Designing a minibinder against enoyl-(acyl carrier protein) reductase

The starting design is a 93-residue minibinder set against enoyl-(acyl carrier protein) reductase from Pedobacter nyackensis. All structures and binding effects here are model predictions, and experiments might show otherwise.

Target sequence: MGLTKTLARTGAPFGIRVNCIAPGIIETDLLNKTHGIDGVAKIAEGVPLGIGQPRDIGLAVAFLAGEGGNYITGATIDINGGLYFR

Starting binder: PPPPSQRRVYIAIAETPSGRIRLVVAVADPGASEKATLRAMEELEKKLGLKPKALIRFKNALEVEKLVDAISEAALAPSSEEAERILREALAQ

In silico complex, binder last:
Amino acid sequence: MGLTKTLARTGAPFGIRVNCIAPGIIETDLLNKTHGIDGVAKIAEGVPLGIGQPRDIGLAVAFLAGEGGNYITGATIDINGGLYFR
Amino acid sequence: PPPPSQRRVYIAIAETPSGRIRLVVAVADPGASEKATLRAMEELEKKLGLKPKALIRFKNALEVEKLVDAISEAALAPSSEEAERILREALAQ
Repeated sequence: MGLTKTLARTGAPFGIRVNCIAPGIIETDLLNKTHGIDGVAKIAEGVPLGIGQPRDIGLAVAFLAGEGGNYITGATIDINGGLYFR
Repeated sequence: PPPPSQRRVYIAIAETPSGRIRLVVAVADPGASEKATLRAMEELEKKLGLKPKALIRFKNALEVEKLVDAISEAALAPSSEEAERILREALAQ
């Protein structure tokens, strides 16, 4: 196995962690304008934790960048309120 | 591991085939090369079928914490171009 493949795969031997954030249904001005109050409430019924808030996404990024993310690499983190499970 | 103030952060704004935004977040220790970091990001993007659209460099994890709202806004932008604008403007203050 070539050293280059190992180094590029996760970056872990060189102090590198890489992850992906995948937002679900989040309350935005566009969502509210598209569906209205009743429409958003209907959509929320399909999401176990309800419609997410924008700050939920940025806080997850900060978690990955901070000490909480030290042992996480190569993951896709779904911020979707339980809309679907992997 | 180094403290968050000493780790650089890179966020790639990427798109799924359907055009949905994903954030690819890399965190690199002080001794890690930028070249190796970008290669690691590209490998994850390829594995996930993502098309990278922009790369945003943060000074460190503390800067990420200060910009949580801007990062959130970028992740939820109507396009990757708008997401890039949001983050670059936030970093320029």

The binder's second strand pairs with a target strand, with binder Leu23, Val25 and Val27 making backbone hydrogen bonds to target Ile21, Asn19 and Arg17. The binder's first helix covers target Ile16, Val18 and Cys20. Its second helix lies along the target helix carrying Val61, and binder Asp69 forms a salt bridge with target Arg55. Every substitution is in the binder, and each mutant is made from, and compared with, the running best.

1. What happens to affinity when Val25Tyr, Ala26Asp and Glu43Trp are introduced? Prediction: affinity falls sharply. Tyr25 keeps its strand hydrogen bond but trades target Val61 for Leu64. Asp26 loses alanine's contact with target Val18, Trp43 only grazes the target, and the binder shifts. A bulky ring and a charge may both fit the paired strand poorly.

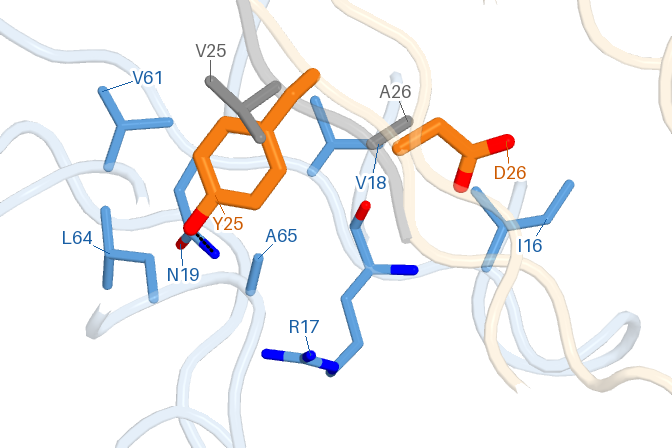
Val25Tyr and Ala26Asp near target Val18, Val61 and Leu64, with old side chains gray, new ones orange and target residues blue. Here and below, any dashes link polar atoms that lie close in one sampled model; the text goes by what most predictions agree on, which may be fewer bonds.

2. Do Glu43Ile, Leu44Met and Leu48Met damage binding? Prediction: they don't; binding is about the same. In the first helix, Ile43 reaches target Leu7, Met44 adds target Leu7, Cys20 and Gly74, and Met48 moves from target Cys20 to Thr76. The wider contact brings no clear gain, so the starting design remains the running best.

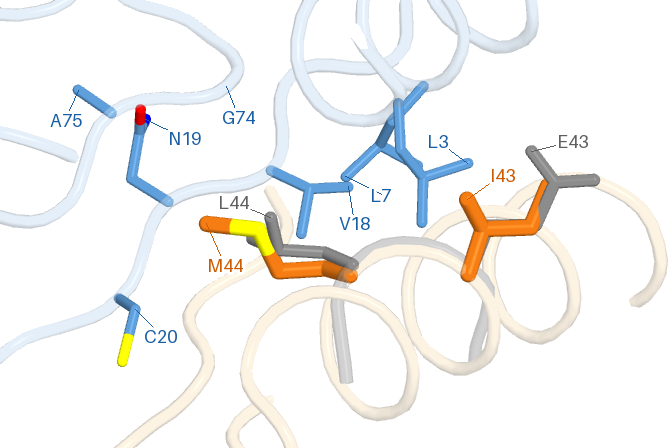
Leu44Met and Glu43Ile with target Leu7, Val18, Cys20 and Gly74.

3. How do Ala36Glu, Ala40Arg and Glu63Gln alter recognition of the target? Prediction: recognition improves. Both first-helix alanines only brush target Ile16, whereas Glu36 and Arg40 rest against it, plausibly using the nonpolar stems of their long side chains. Position 63 has no lasting contact before or after. No substitution can be credited alone, and all three enter the running best.

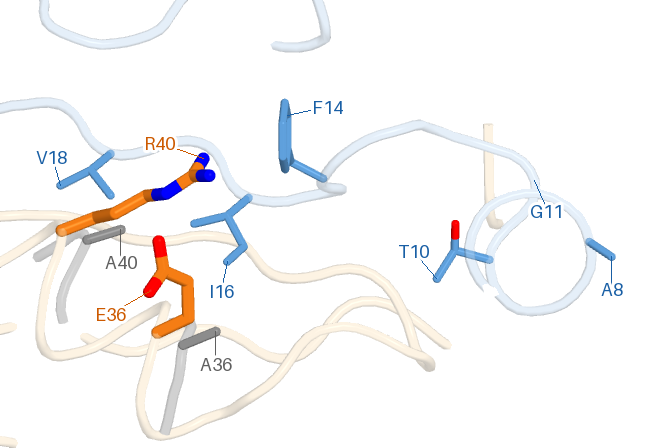
Ala40Arg and Ala36Glu around target Ile16 and Val18.

4. What happens to affinity with Met41Tyr, Leu48Trp and Ile71Leu? Prediction: affinity holds roughly steady. The new rings leave target Val18 and Cys20 for the start of the target chain, both touching Leu3, while Leu71 lets go of target Val61. The binder shifts, apparently exchanging one set of contacts for another, and the mutant is not kept.

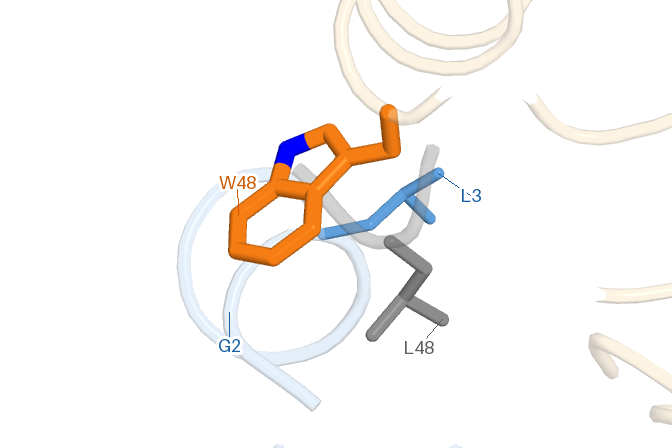
Leu48Trp beside target Gly2 and Leu3, with the old binder laid onto the new pose.

5. Do Ala32Val and Leu44Phe damage binding? Prediction: they don't; binding improves. Val32, in a loop, adds target Gly15 to its contact with Ile16. Phe44 retains target Val18 and Asn19 and extends to Cys20 and Gly74. Met44 reaches these too without a gain, so any benefit may come from the ring's shape or from Val32. This mutant becomes the running best.

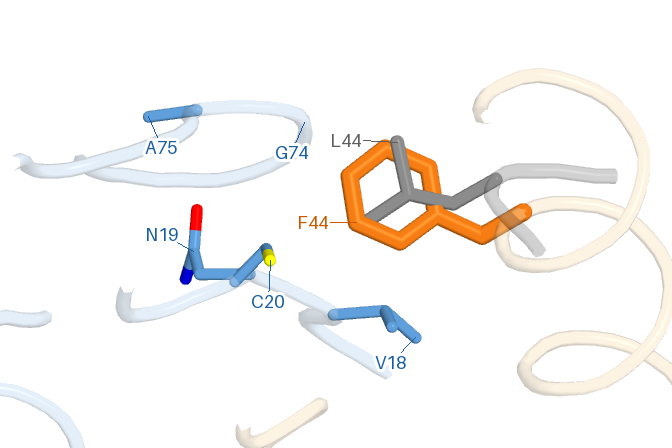
Leu44Phe against target Val18, Asn19, Cys20 and Gly74.

6. How do Ala26Leu, Phe44Leu and Leu48Glu alter recognition? Prediction: recognition worsens. Leu26 gains target Val18, but Leu44 and Glu48 abandon the target strand for residues around target Leu3. Binder Arg40 and Met41 also lose target Ile16 and Val18, respectively, suggesting that the first helix no longer sits well on its nonpolar patch.

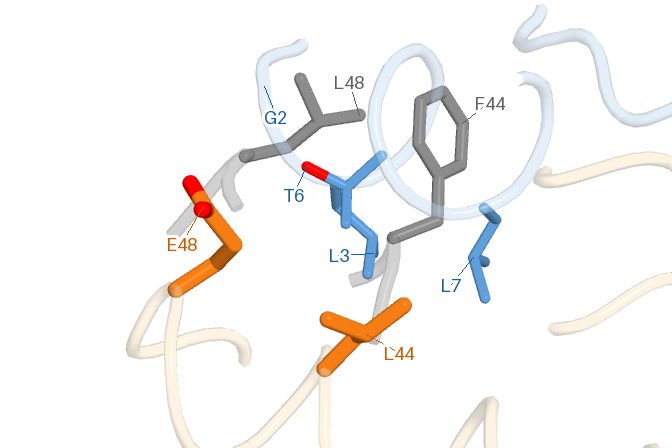
Phe44Leu and Leu48Glu near target Gly2, Leu3, Thr6 and Leu7, with the old binder laid onto the new pose.

7. What happens to affinity with Arg40Leu and Glu73Thr? Prediction: affinity falls. Leu40 keeps target Ile16 and exchanges Pro13 for Val18. In the second helix, Glu73 touches target Thr28, Asp29 and Pro54 and hydrogen-bonds to the Asp29 backbone, while the shorter threonine does none of this. That loss may outweigh relief from the negative charge of target Asp29.

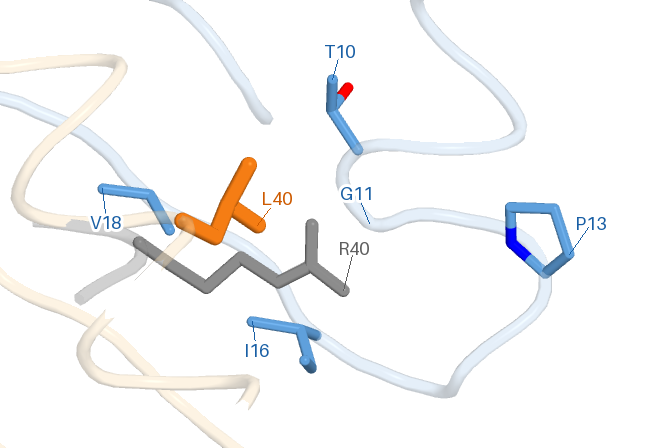
Arg40Leu with target Pro13, Ile16 and Val18.

8. Do Ile11Ser and Arg20Pro damage binding? Prediction: they do; binding suffers badly. Ile11, on the first strand, touches target Val61 in the running best, and the small, polar serine does not. Pro20 gives up only a faint contact with target Tyr84, but proline lacks a backbone NH and may disturb the second strand.

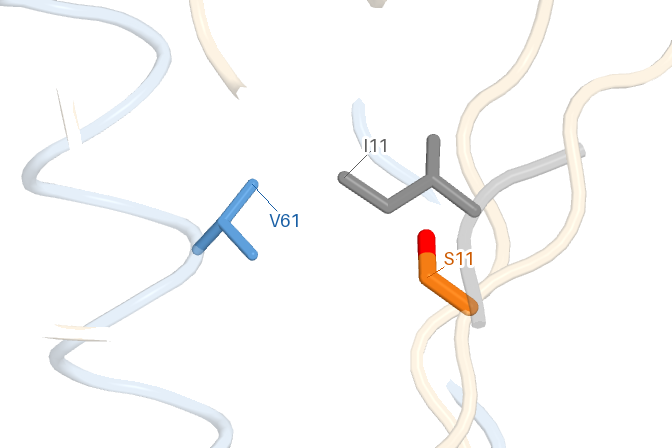
Ile11Ser beside target Val61.

9. How do Val32Ala, Glu36Ala and Arg40Ala alter recognition? Prediction: recognition becomes much worse. Ala32 loses target Gly15, while Ala36 and Ala40 only skim target Ile16. Phe44 is still present, so the result suggests that these three side chains matter as a group, probably by enclosing the target's isoleucine.

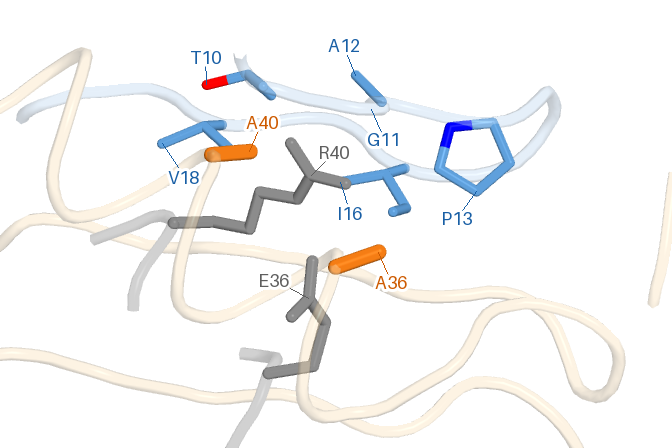
Arg40Ala and Glu36Ala near target Pro13, Ile16 and Val18.

10. What happens to affinity with Arg20Ala, Leu23Phe and Glu73Met? Prediction: affinity drops steeply. Phe23 preserves the backbone bond to target Ile21 but loses target Pro23, and Ala20 loses the slight touch on target Tyr84. Met73, like threonine before it, makes none of the glutamate's contacts, again hinting that a hydrogen-bond acceptor with enough reach is useful here.

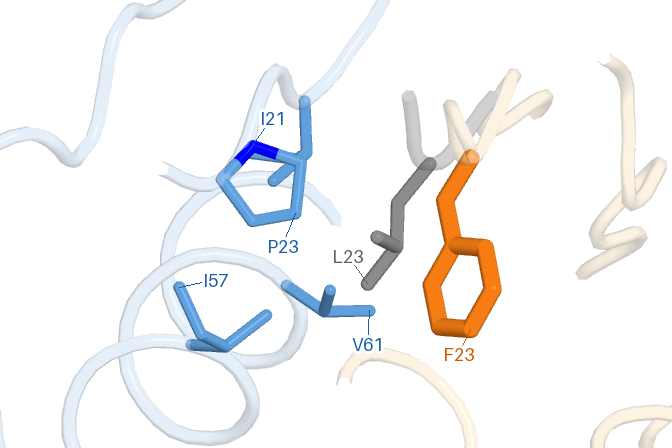
Leu23Phe with target Ile21, Pro23, Ile57 and Val61.

11. Do Ala26Met and Arg40Lys damage binding? Prediction: they don't; binding is essentially stable. Met26 settles against target Val18 as binder Met41 loses it. Lys40 keeps target Ile16 and swaps Pro13 for Val18, suggesting that another long, positive side chain can replace arginine. The running best is unchanged.

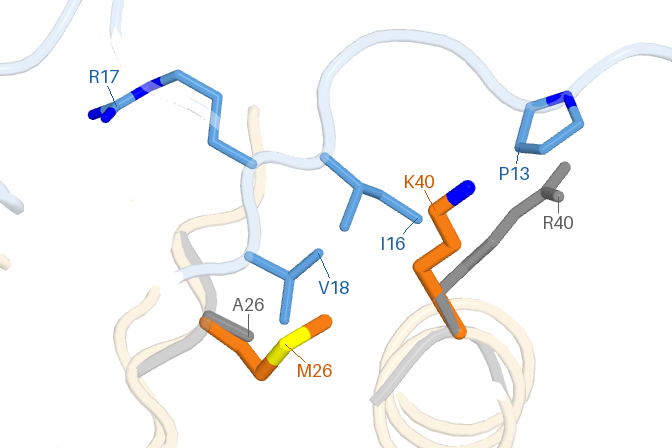
Arg40Lys and Ala26Met with target Pro13, Ile16 and Val18.

12. How do Arg22Pro and Arg40Ala alter recognition? Prediction: recognition deteriorates greatly. Arg22 lies across target Cys20 and Ala22, whereas proline makes only glancing contact and probably distorts the paired strand. Ala40 still meets target Ile16 but no longer reaches Pro13. Either substitution could contribute.

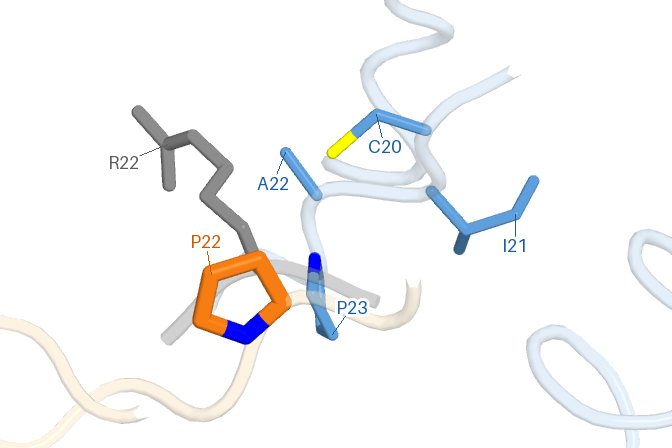
Arg22Pro beside target Cys20, Ile21, Ala22 and Pro23.

13. What happens to affinity with Val25Asn and Thr37Gly? Prediction: affinity falls a long way. Asn25 keeps target Val61 and adds a hydrogen bond to the target Asn19 backbone, yet the binder shifts. Position 37 only grazes target Ile16 either way. A polar group beside nonpolar Val61 may be costly, and glycine may loosen the first helix.

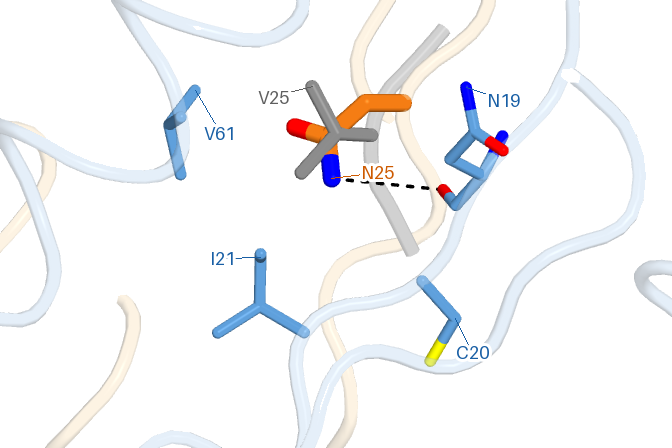
Val25Asn with target Asn19 and Val61.

14. Do Arg22Gln and Leu50Val damage binding? Prediction: they do; binding suffers heavily. Gln22 retains target Cys20 and Ala22 and removes a positive charge near target Arg86. Val50, in a loop, loses only a marginal contact with target Cys20. These contacts do not explain so large a decline.

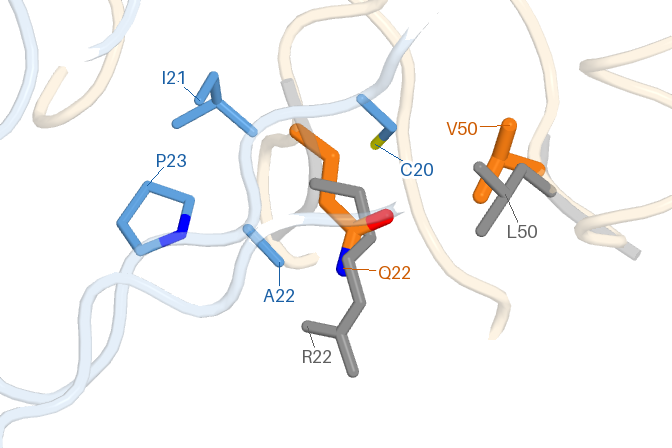
Arg22Gln and Leu50Val near target Cys20 and Ala22.

15. How do Leu23Met, Glu36Asp and Leu76Val alter recognition? Prediction: recognition is largely unchanged. Met23 keeps its backbone bond but loses target Pro23, Asp36 draws back from target Ile16, and Val76 adds target Pro54 to Ile26 and Thr28. Binder Ile11 loses target Val61 and binder Arg7 loses its bonds to the target backbone, so these losses, shared by several weaker mutants, need not be decisive. The mutant is not carried forward.

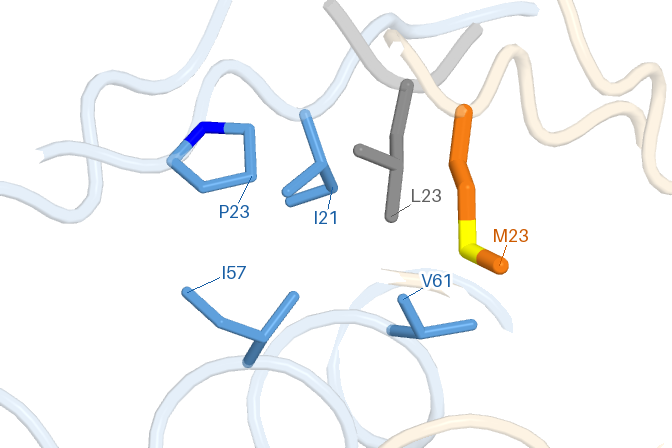
Leu23Met with target Ile21, Pro23, Ile57 and Val61.

16. What happens to affinity with Ala26Asp and Ile71Phe? Prediction: affinity falls markedly. Asp26 presses a charge against nonpolar target Val18. Phe71 still touches target Val61, but binder Ile11 and Val25 no longer do, perhaps crowded out by the ring. Both mutants containing Asp26 fare very poorly, though neither tests it alone.

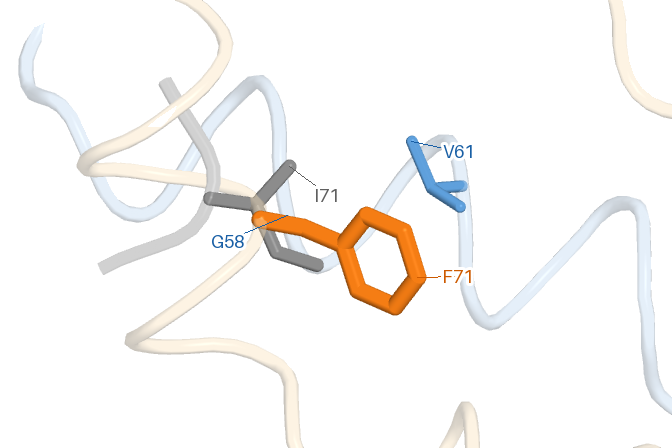
Ile71Phe beside target Gly58 and Val61.

The best design overall is mutant 5, carrying Ala32Val, Ala36Glu, Ala40Arg, Leu44Phe and Glu63Gln. It is predicted to bind far better than the starting design, and its interface is modelled with confidence.

Final binder: PPPPSQRRVYIAIAETPSGRIRLVVAVADPGVSEKETLRRMEEFEKKLGLKPKALIRFKNALQVEKLVDAISEAALAPSSEEAERILREALAQ

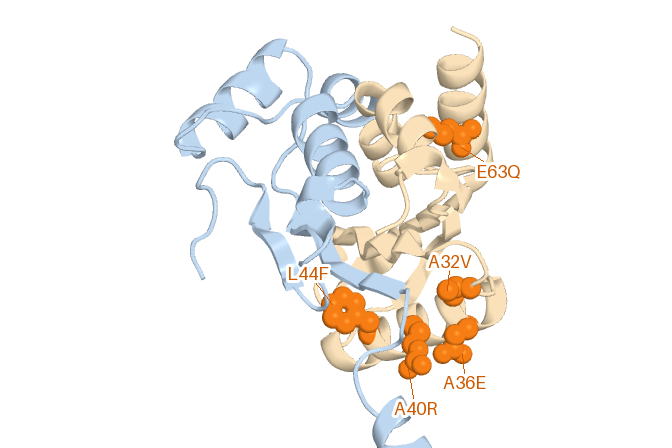
The final complex, with the target pale blue, the binder pale orange and side chains that differ from the start shown as orange spheres.

What does this target want from a binder? The predictions favor an intact strand pairing through binder positions 23, 25 and 27, with a helix on either side. Around target Ile16, they favor valine at binder position 32 and longer side chains than alanine at 36 and 40, where aspartate and lysine, respectively, appear tolerated. Over target Val18 and Cys20, they favor nonpolar cover from binder Met41, Phe44 and Leu48. Near target Val61, they favor aliphatic side chains at binder positions 11, 25 and 71. They also support keeping binder Arg22 and Glu73, despite nearby like charges. Binder Val64, Val68 and Asp69 hold the second helix against the target, but are never varied.

The predictions discourage proline in the binder's second strand, aspartate at 26, glycine at 37, aromatic rings at 23, 25 or 71, polar replacements at 11 or 25, and alanines at 32, 36 and 40 together. Because every mutant combines substitutions, these preferences are inferences from groups of changes.